# Swapping side chains on a minibinder for a DUF2917 protein

Our target was the DUF2917 domain-containing protein from a Verrucomicrobiaceae bacterium.

Target sequence: MISCPPLMETSTTHPRVSLCPVNVRLASRETCSRRIGEGKDLGIRVIRGELWATAEGSTEDHVLAAGDFKQFSGPGLWVAEGIGAGAEFEIA

Starting minibinder: PSEIEELIEELEELYRRLEEKAKEMGEEMSEEDKIFIESVRSILEKYRERGESYSESFLLILIRTALKILRRQ

Computed backbone of the complex, before any changes:
Amino acid sequence: MISCPPLMETSTTHPRVSLCPVNVRLASRETCSRRIGEGKDLGIRVIRGELWATAEGSTEDHVLAAGDFKQFSGPGLWVAEGIGAGAEFEIA
Amino acid sequence: PSEIEELIEELEELYRRLEEKAKEMGEEMSEEDKIFIESVRSILEKYRERGESYSESFLLILIRTALKILRRQ
């Protein structure tokens, strides 16, 4: 589930806002992906559980646990999987 | 006969099935899944034609994601 409200949606000024970190929950072995644009970074902050994450072009994979933060640079596809009991994390 | 090449071959087969499913579903397929499928196409092209390298972990998560999409009703 990836649901960052784009800053945009409506013609009205609205507050979605500086709080548009996308919160994601993955069950055990559930995966997600997100495309990172050229010259952009994707920040991942794990709130709960454990997350196995990596990105196109990375030579490493990362096991991130509650409290961990990691940035992944584009361009390319970022991917992740919940491990153990799954994970809750924010994308910024 | 590296483990990476085996994973790439598996992903290529899954990509063919993903492409077929996307064709069958058309606009019923989510935008997220369409983006993923196009990303896989691009990754396979870069590997085969441009010699780009990908980690085993990255390929494994792609394969699992592809299988998840193929299993959707």

Every structure and outcome here came from computation, and no affinity was measured.

## 1. Ile43, Tyr54 and Arg64

Let's begin with leucine in place of the binder's Ile43, aspartate in place of Tyr54 and glutamine in place of Arg64. Ile43 and Tyr54 had rested against target Glu56, while Arg64 paired with target Glu81.

This mutant scored far below its parent, the starting design. It could not be placed reliably, though aspartate might have repelled Glu56.

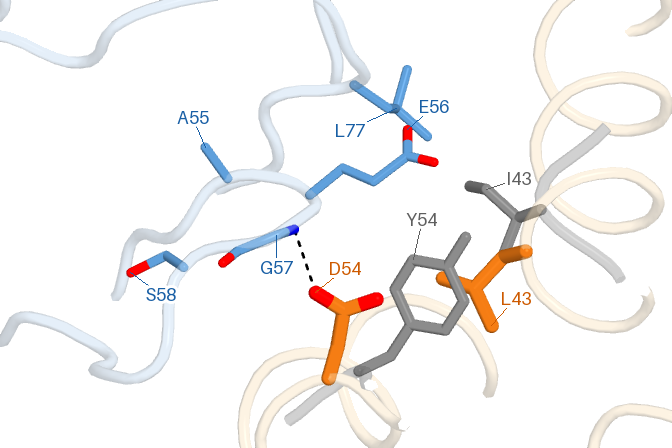
Leucine and aspartate (orange) in place of Ile43 and Tyr54 (gray), with target Glu56 and Leu77 (blue). The close-ups each come from a single predicted structure, whose polar contacts are dashed; the text goes by what most predictions agree on, which may be fewer bonds.

## 2. Ile43, Leu62 and Lys68

Next came glutamine in place of Ile43, tyrosine in place of Leu62 and arginine in place of Lys68. On the target, Ile43 had touched Glu56, Leu62 had grazed Leu77 and Val79, and Lys68 had engaged Glu30 and Thr31's backbone.

Predicted affinity decreased sharply. With no trustworthy complex, we could not single out a swap.

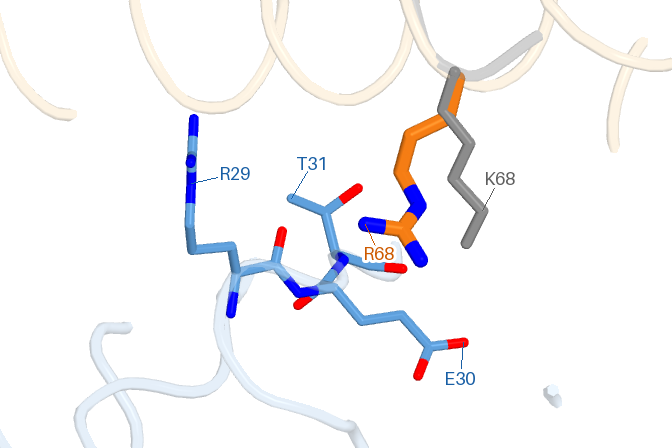
Arginine in place of Lys68, overlaid on the parent's pose, near target Glu30 and Thr31.

## 3. Glu32

Now consider tryptophan in place of Glu32, a second-helix residue that only brushed target Ser33.

The predicted loss was large. The binder's placement became uncertain, and that faint original contact did not explain why.

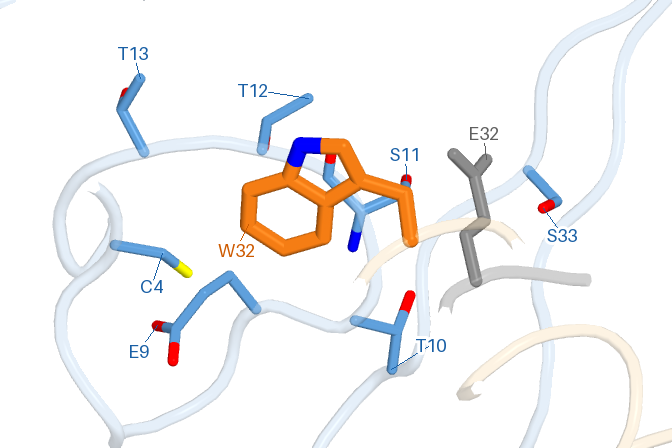
Tryptophan in place of Glu32, with target Ser33 and Glu9 through Thr13.

## 4. Glu32, Phe58 and Leu62

This mutant had glycine in place of Glu32, leucine in place of Phe58 and tyrosine in place of Leu62. Glu32 and Leu62 had made only glancing contacts, but Phe58 had covered target Thr54, Ala55, Glu56 and Val79.

It scored far below the parent and had no dependable placement. Glycine may have loosened the helix, or tyrosine crowded the interface.

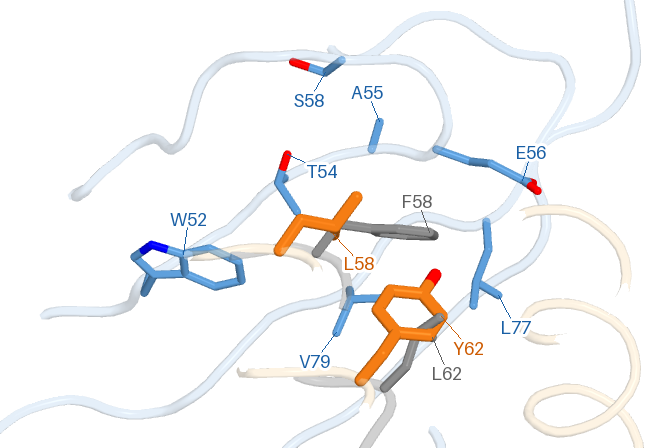
Leucine and tyrosine in place of Phe58 and Leu62, near target Thr54, Leu77 and Val79.

## 5. Arg64

What about glutamate in place of Arg64, the third helix's salt-bridge partner for target Glu81?

Predicted affinity was essentially unchanged, and the parent stayed. Two negative charges now sat close together, so the bridge apparently contributed little in this design.

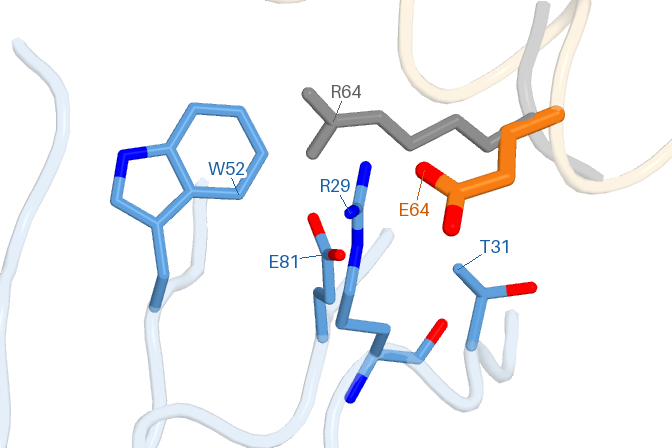
Glutamate in place of Arg64, near target Arg29 and Glu81.

## 6. Ile61

One turn back came tyrosine in place of Ile61, which had nestled against target Thr31, Trp52, Val79 and Ala80.

The mutant scored below the parent. Tyrosine kept those neighbors and hydrogen-bonded to the target backbone at Cys32 and Ala80, but binder Ser57 left target Trp52, and binder Thr65 lost its bond to target Thr31. The larger ring probably displaced them.

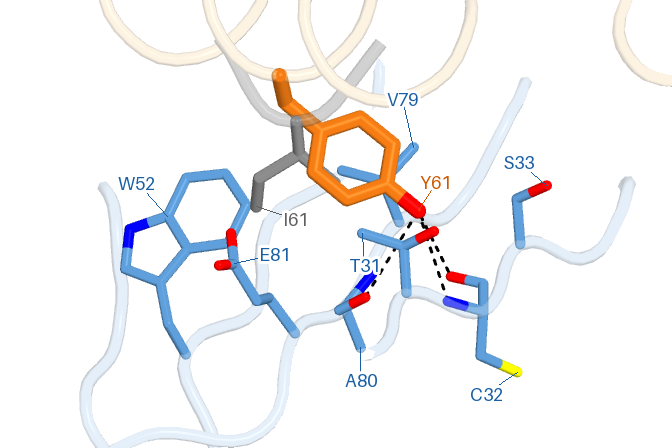
Tyrosine in place of Ile61, among target Cys32, Trp52, Val79 and Ala80.

## 7. Lys46, Ser55 and Leu62

Here we had arginine in place of Lys46, alanine in place of Ser55 and glutamine in place of Leu62. Lys46 had formed a salt bridge with target Glu56; Ser55 had skimmed target Ser58, and Leu62 target Leu77 and Val79.

A large predicted loss followed. The complex was too uncertain to reveal a cause.

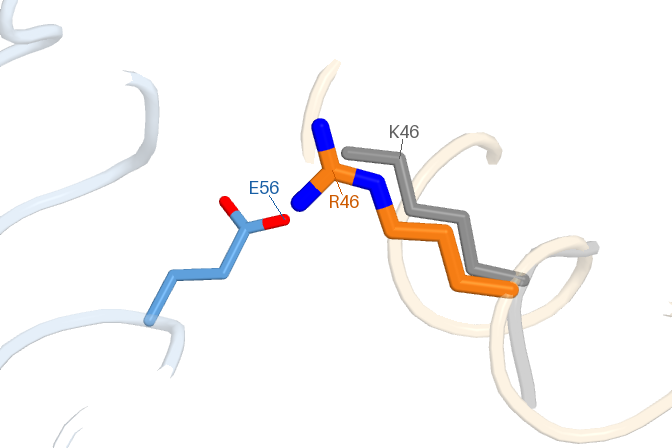
Arginine in place of Lys46, overlaid on the parent's pose, beside target Glu56.

## 8. Ser39

On the second helix came aspartate in place of Ser39, which had hydrogen-bonded to target Arg35 and touched target Leu77.

Predicted affinity increased, and this mutant became the parent. Asp39 stayed against Leu77, and both it and binder Glu38 formed salt bridges with Arg35. That charge pairing presumably outweighed binder Phe36 losing contact with Leu77.

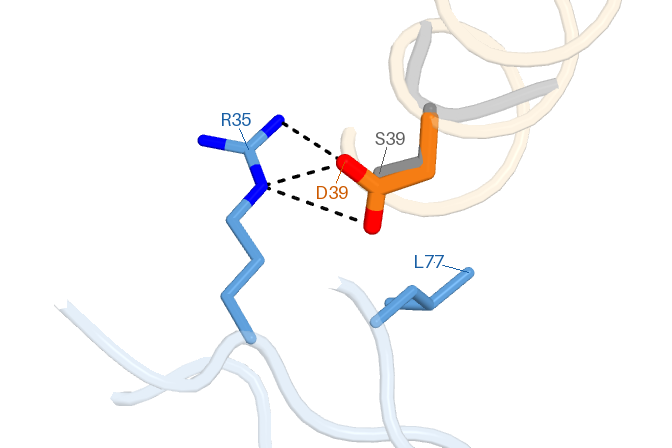
Aspartate in place of Ser39, with the old binder overlaid on the new pose, near target Arg35 and Leu77.

## 9. Leu62

Now take threonine in place of Leu62, which had scarcely reached target Leu77 and Val79.

This brought a predicted gain and was carried forward. Threonine's own contacts remained faint, but binder Ile35 met target Arg35, and binder Phe36 met target Ser33 and Leu77, although Asp39 lay less closely against Arg35. Perhaps the smaller side chain let the neighboring helix settle.

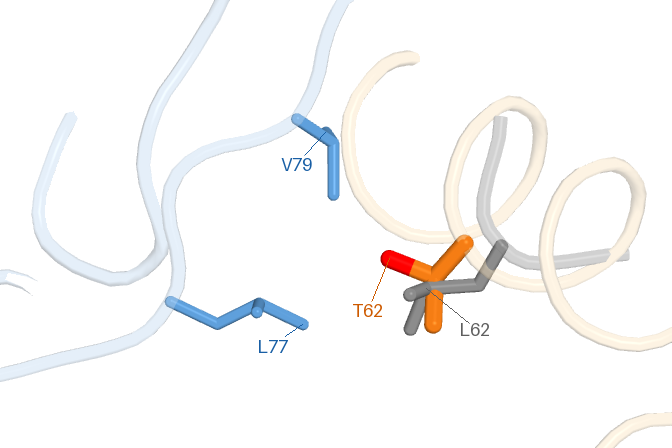
Threonine in place of Leu62, near target Leu77 and Val79.

## 10. Glu9

The first helix received serine in place of Glu9, which had no lasting contact with the target.

The mutant scored about level with the parent and was set aside. Serine found no partner either, which likely explained the indifference.

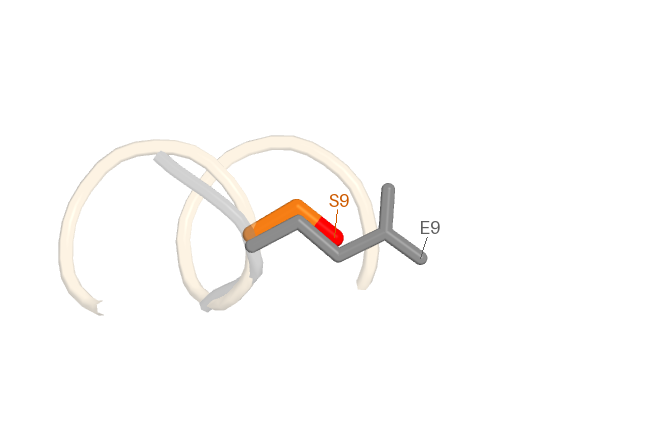
Serine in place of binder Glu9, with no target residue close enough to draw.

## 11. Leu60, Ile61 and Lys68

The third helix took tyrosine in place of Leu60, leucine in place of Ile61 and glutamine in place of Lys68. On the target, Leu60 had grazed Trp52, Ile61 had contacted Thr31, Trp52, Val79 and Ala80, and Lys68 had paired with Glu30.

This mutant scored above the parent and replaced it. Tyr60 leaned on Trp52, Leu61 met target Trp52, Val79 and Glu81, and Gln68 hydrogen-bonded to Thr31's side chain and backbone. Binder Arg64 also bonded to the backbone of target Arg29. Fuller engagement of Trp52 and Thr31 may have helped, but no swap was tested alone.

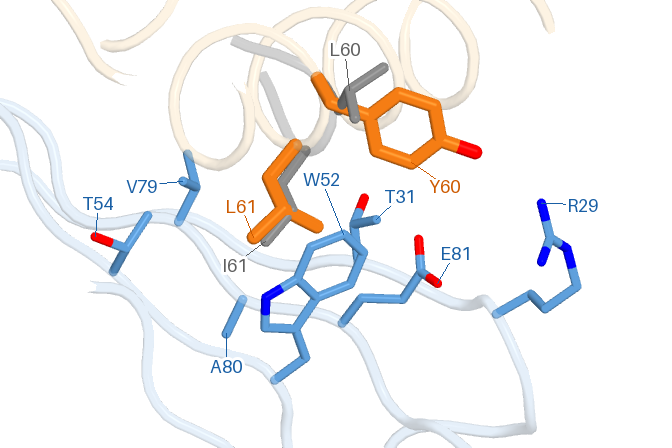
Tyrosine and leucine in place of Leu60 and Ile61, near target Trp52, Val79 and Glu81.

## 12. Arg64

Then came leucine in place of Arg64, which by now engaged both Arg29 and Glu81 on the target.

Predicted affinity decreased steeply. Leucine hardly reached target Thr31 and Glu81, and the distant salt bridges from binder Glu38 and Lys46 vanished. Remember that glutamate had been tolerated: this site may have needed polarity, or mattered more in the newer parent.

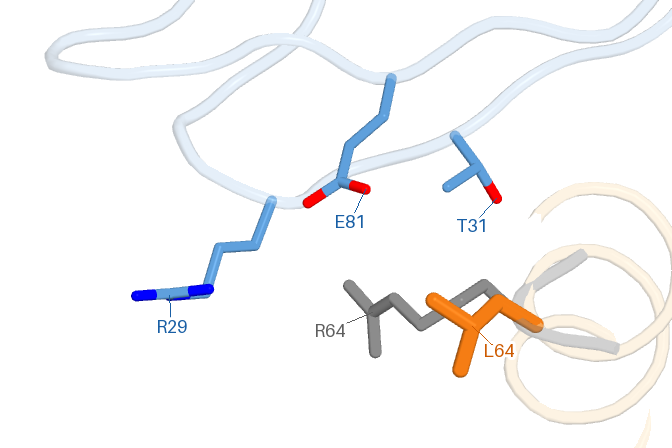
Leucine in place of Arg64, near target Arg29, Thr31 and Glu81.

## 13. Tyr54, Phe58 and Leu61

Consider tryptophan in place of Tyr54, methionine in place of Phe58 and histidine in place of Leu61. On the target, Tyr54 had touched Glu56; Phe58 had spanned Thr54 through Glu56, Leu77 and Val79; and Leu61 had met Trp52, Val79 and Glu81.

The result was a large predicted loss. Tryptophan and methionine kept their predecessors' partners, while histidine hydrogen-bonded to Glu81 but left Val79, and binder Tyr60 slipped off Trp52. A polar ring may have suited this greasy patch poorly, though the other swaps could have contributed.

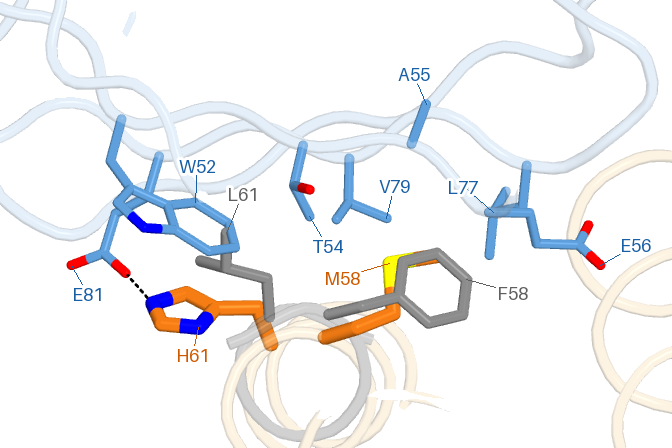
Methionine and histidine in place of Phe58 and Leu61, near target Trp52, Val79 and Glu81.

## 14. Ile43, Phe58 and Tyr60

Another mutant had leucine in place of both Ile43 and Phe58, and isoleucine in place of Tyr60. Ile43 had touched target Glu56 and Leu77, Phe58 its broad patch, and Tyr60 target Trp52.

Predicted affinity held about steady, so the parent remained. Both leucines lost Leu77, and Arg64 left target Arg29, but binder Thr62 reached Leu77 and binder Ser57 reached Trp52, possibly compensating.

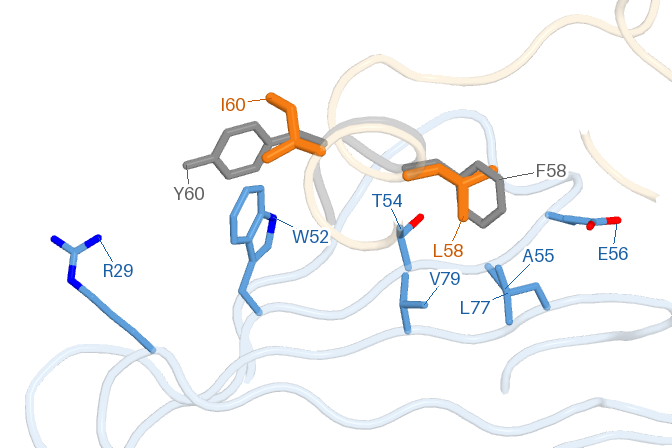
Leucine and isoleucine in place of Phe58 and Tyr60, near target Trp52, Thr54 and Glu56.

## 15. Thr62

How about tyrosine in place of Thr62, which only brushed target Leu77 and Val79?

It scored far below the parent. Tyrosine pressed against both residues, but binder Phe36 lost target Ser33 and Leu77, and binder Ile43 lost target Glu56. The ring probably wedged the second helix away.

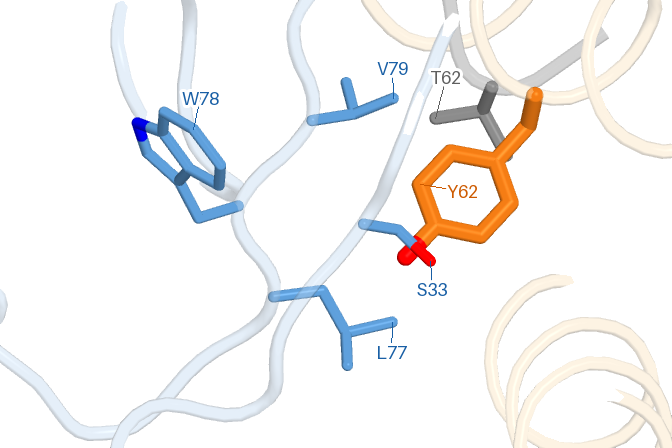
Tyrosine in place of Thr62, near target Ser33, Leu77 and Val79.

## 16. Ile35

This swap put threonine in place of binder Ile35, which had rested on target Arg35.

There was no clear predicted change, and the parent stayed. Threonine preserved the contact, suggesting that it did not require a fully hydrophobic side chain.

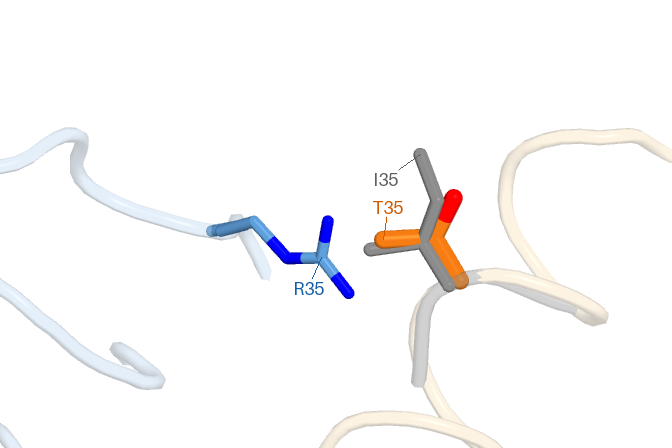
Threonine in place of binder Ile35, beside target Arg35.

## What the predictions favored

The best design was mutant 11, which carried Asp39, Tyr60, Leu61, Thr62 and Gln68. It scored far above the start, with a confidently predicted interface.

Final sequence: PSEIEELIEELEELYRRLEEKAKEMGEEMSEEDKIFIEDVRSILEKYRERGESYSESFLYLTIRTALQILRRQ

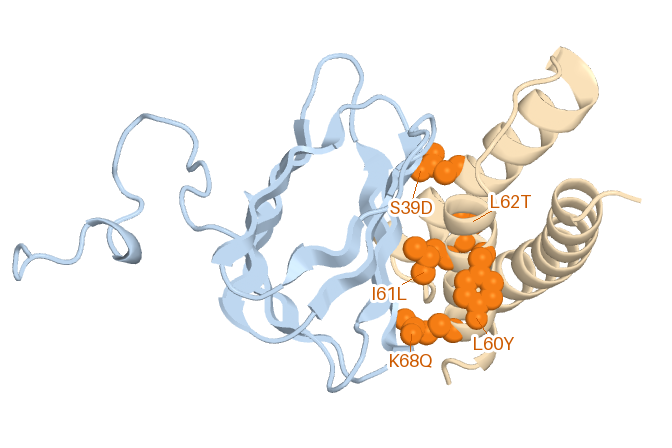
The final complex, with the target pale blue, the binder pale orange and the changed side chains as orange spheres.

So what did this target want? At the center, the predictions favored hydrophobic side chains at binder positions 58, 60 and 61, covering target Trp52, Thr54 and Val79. Positions 58 and 60 tolerated aromatic or aliphatic residues, while the better designs kept 61 aliphatic. Nearby, Phe36 and Ile43 covered target Leu77.

Around that center, the predictions favored an acid at 39 facing target Arg35. The best design also had Lys46 opposite target Glu56, Ser57 bonded to target Asp61, and Thr65 and Gln68 bonded to target Thr31, though none of these was tested alone.

The predictions argued against tryptophan at 32, leucine at 64, and tyrosine at 61 or 62. At 62, small threonine did best, apparently by leaving room for its neighbors to reach the target.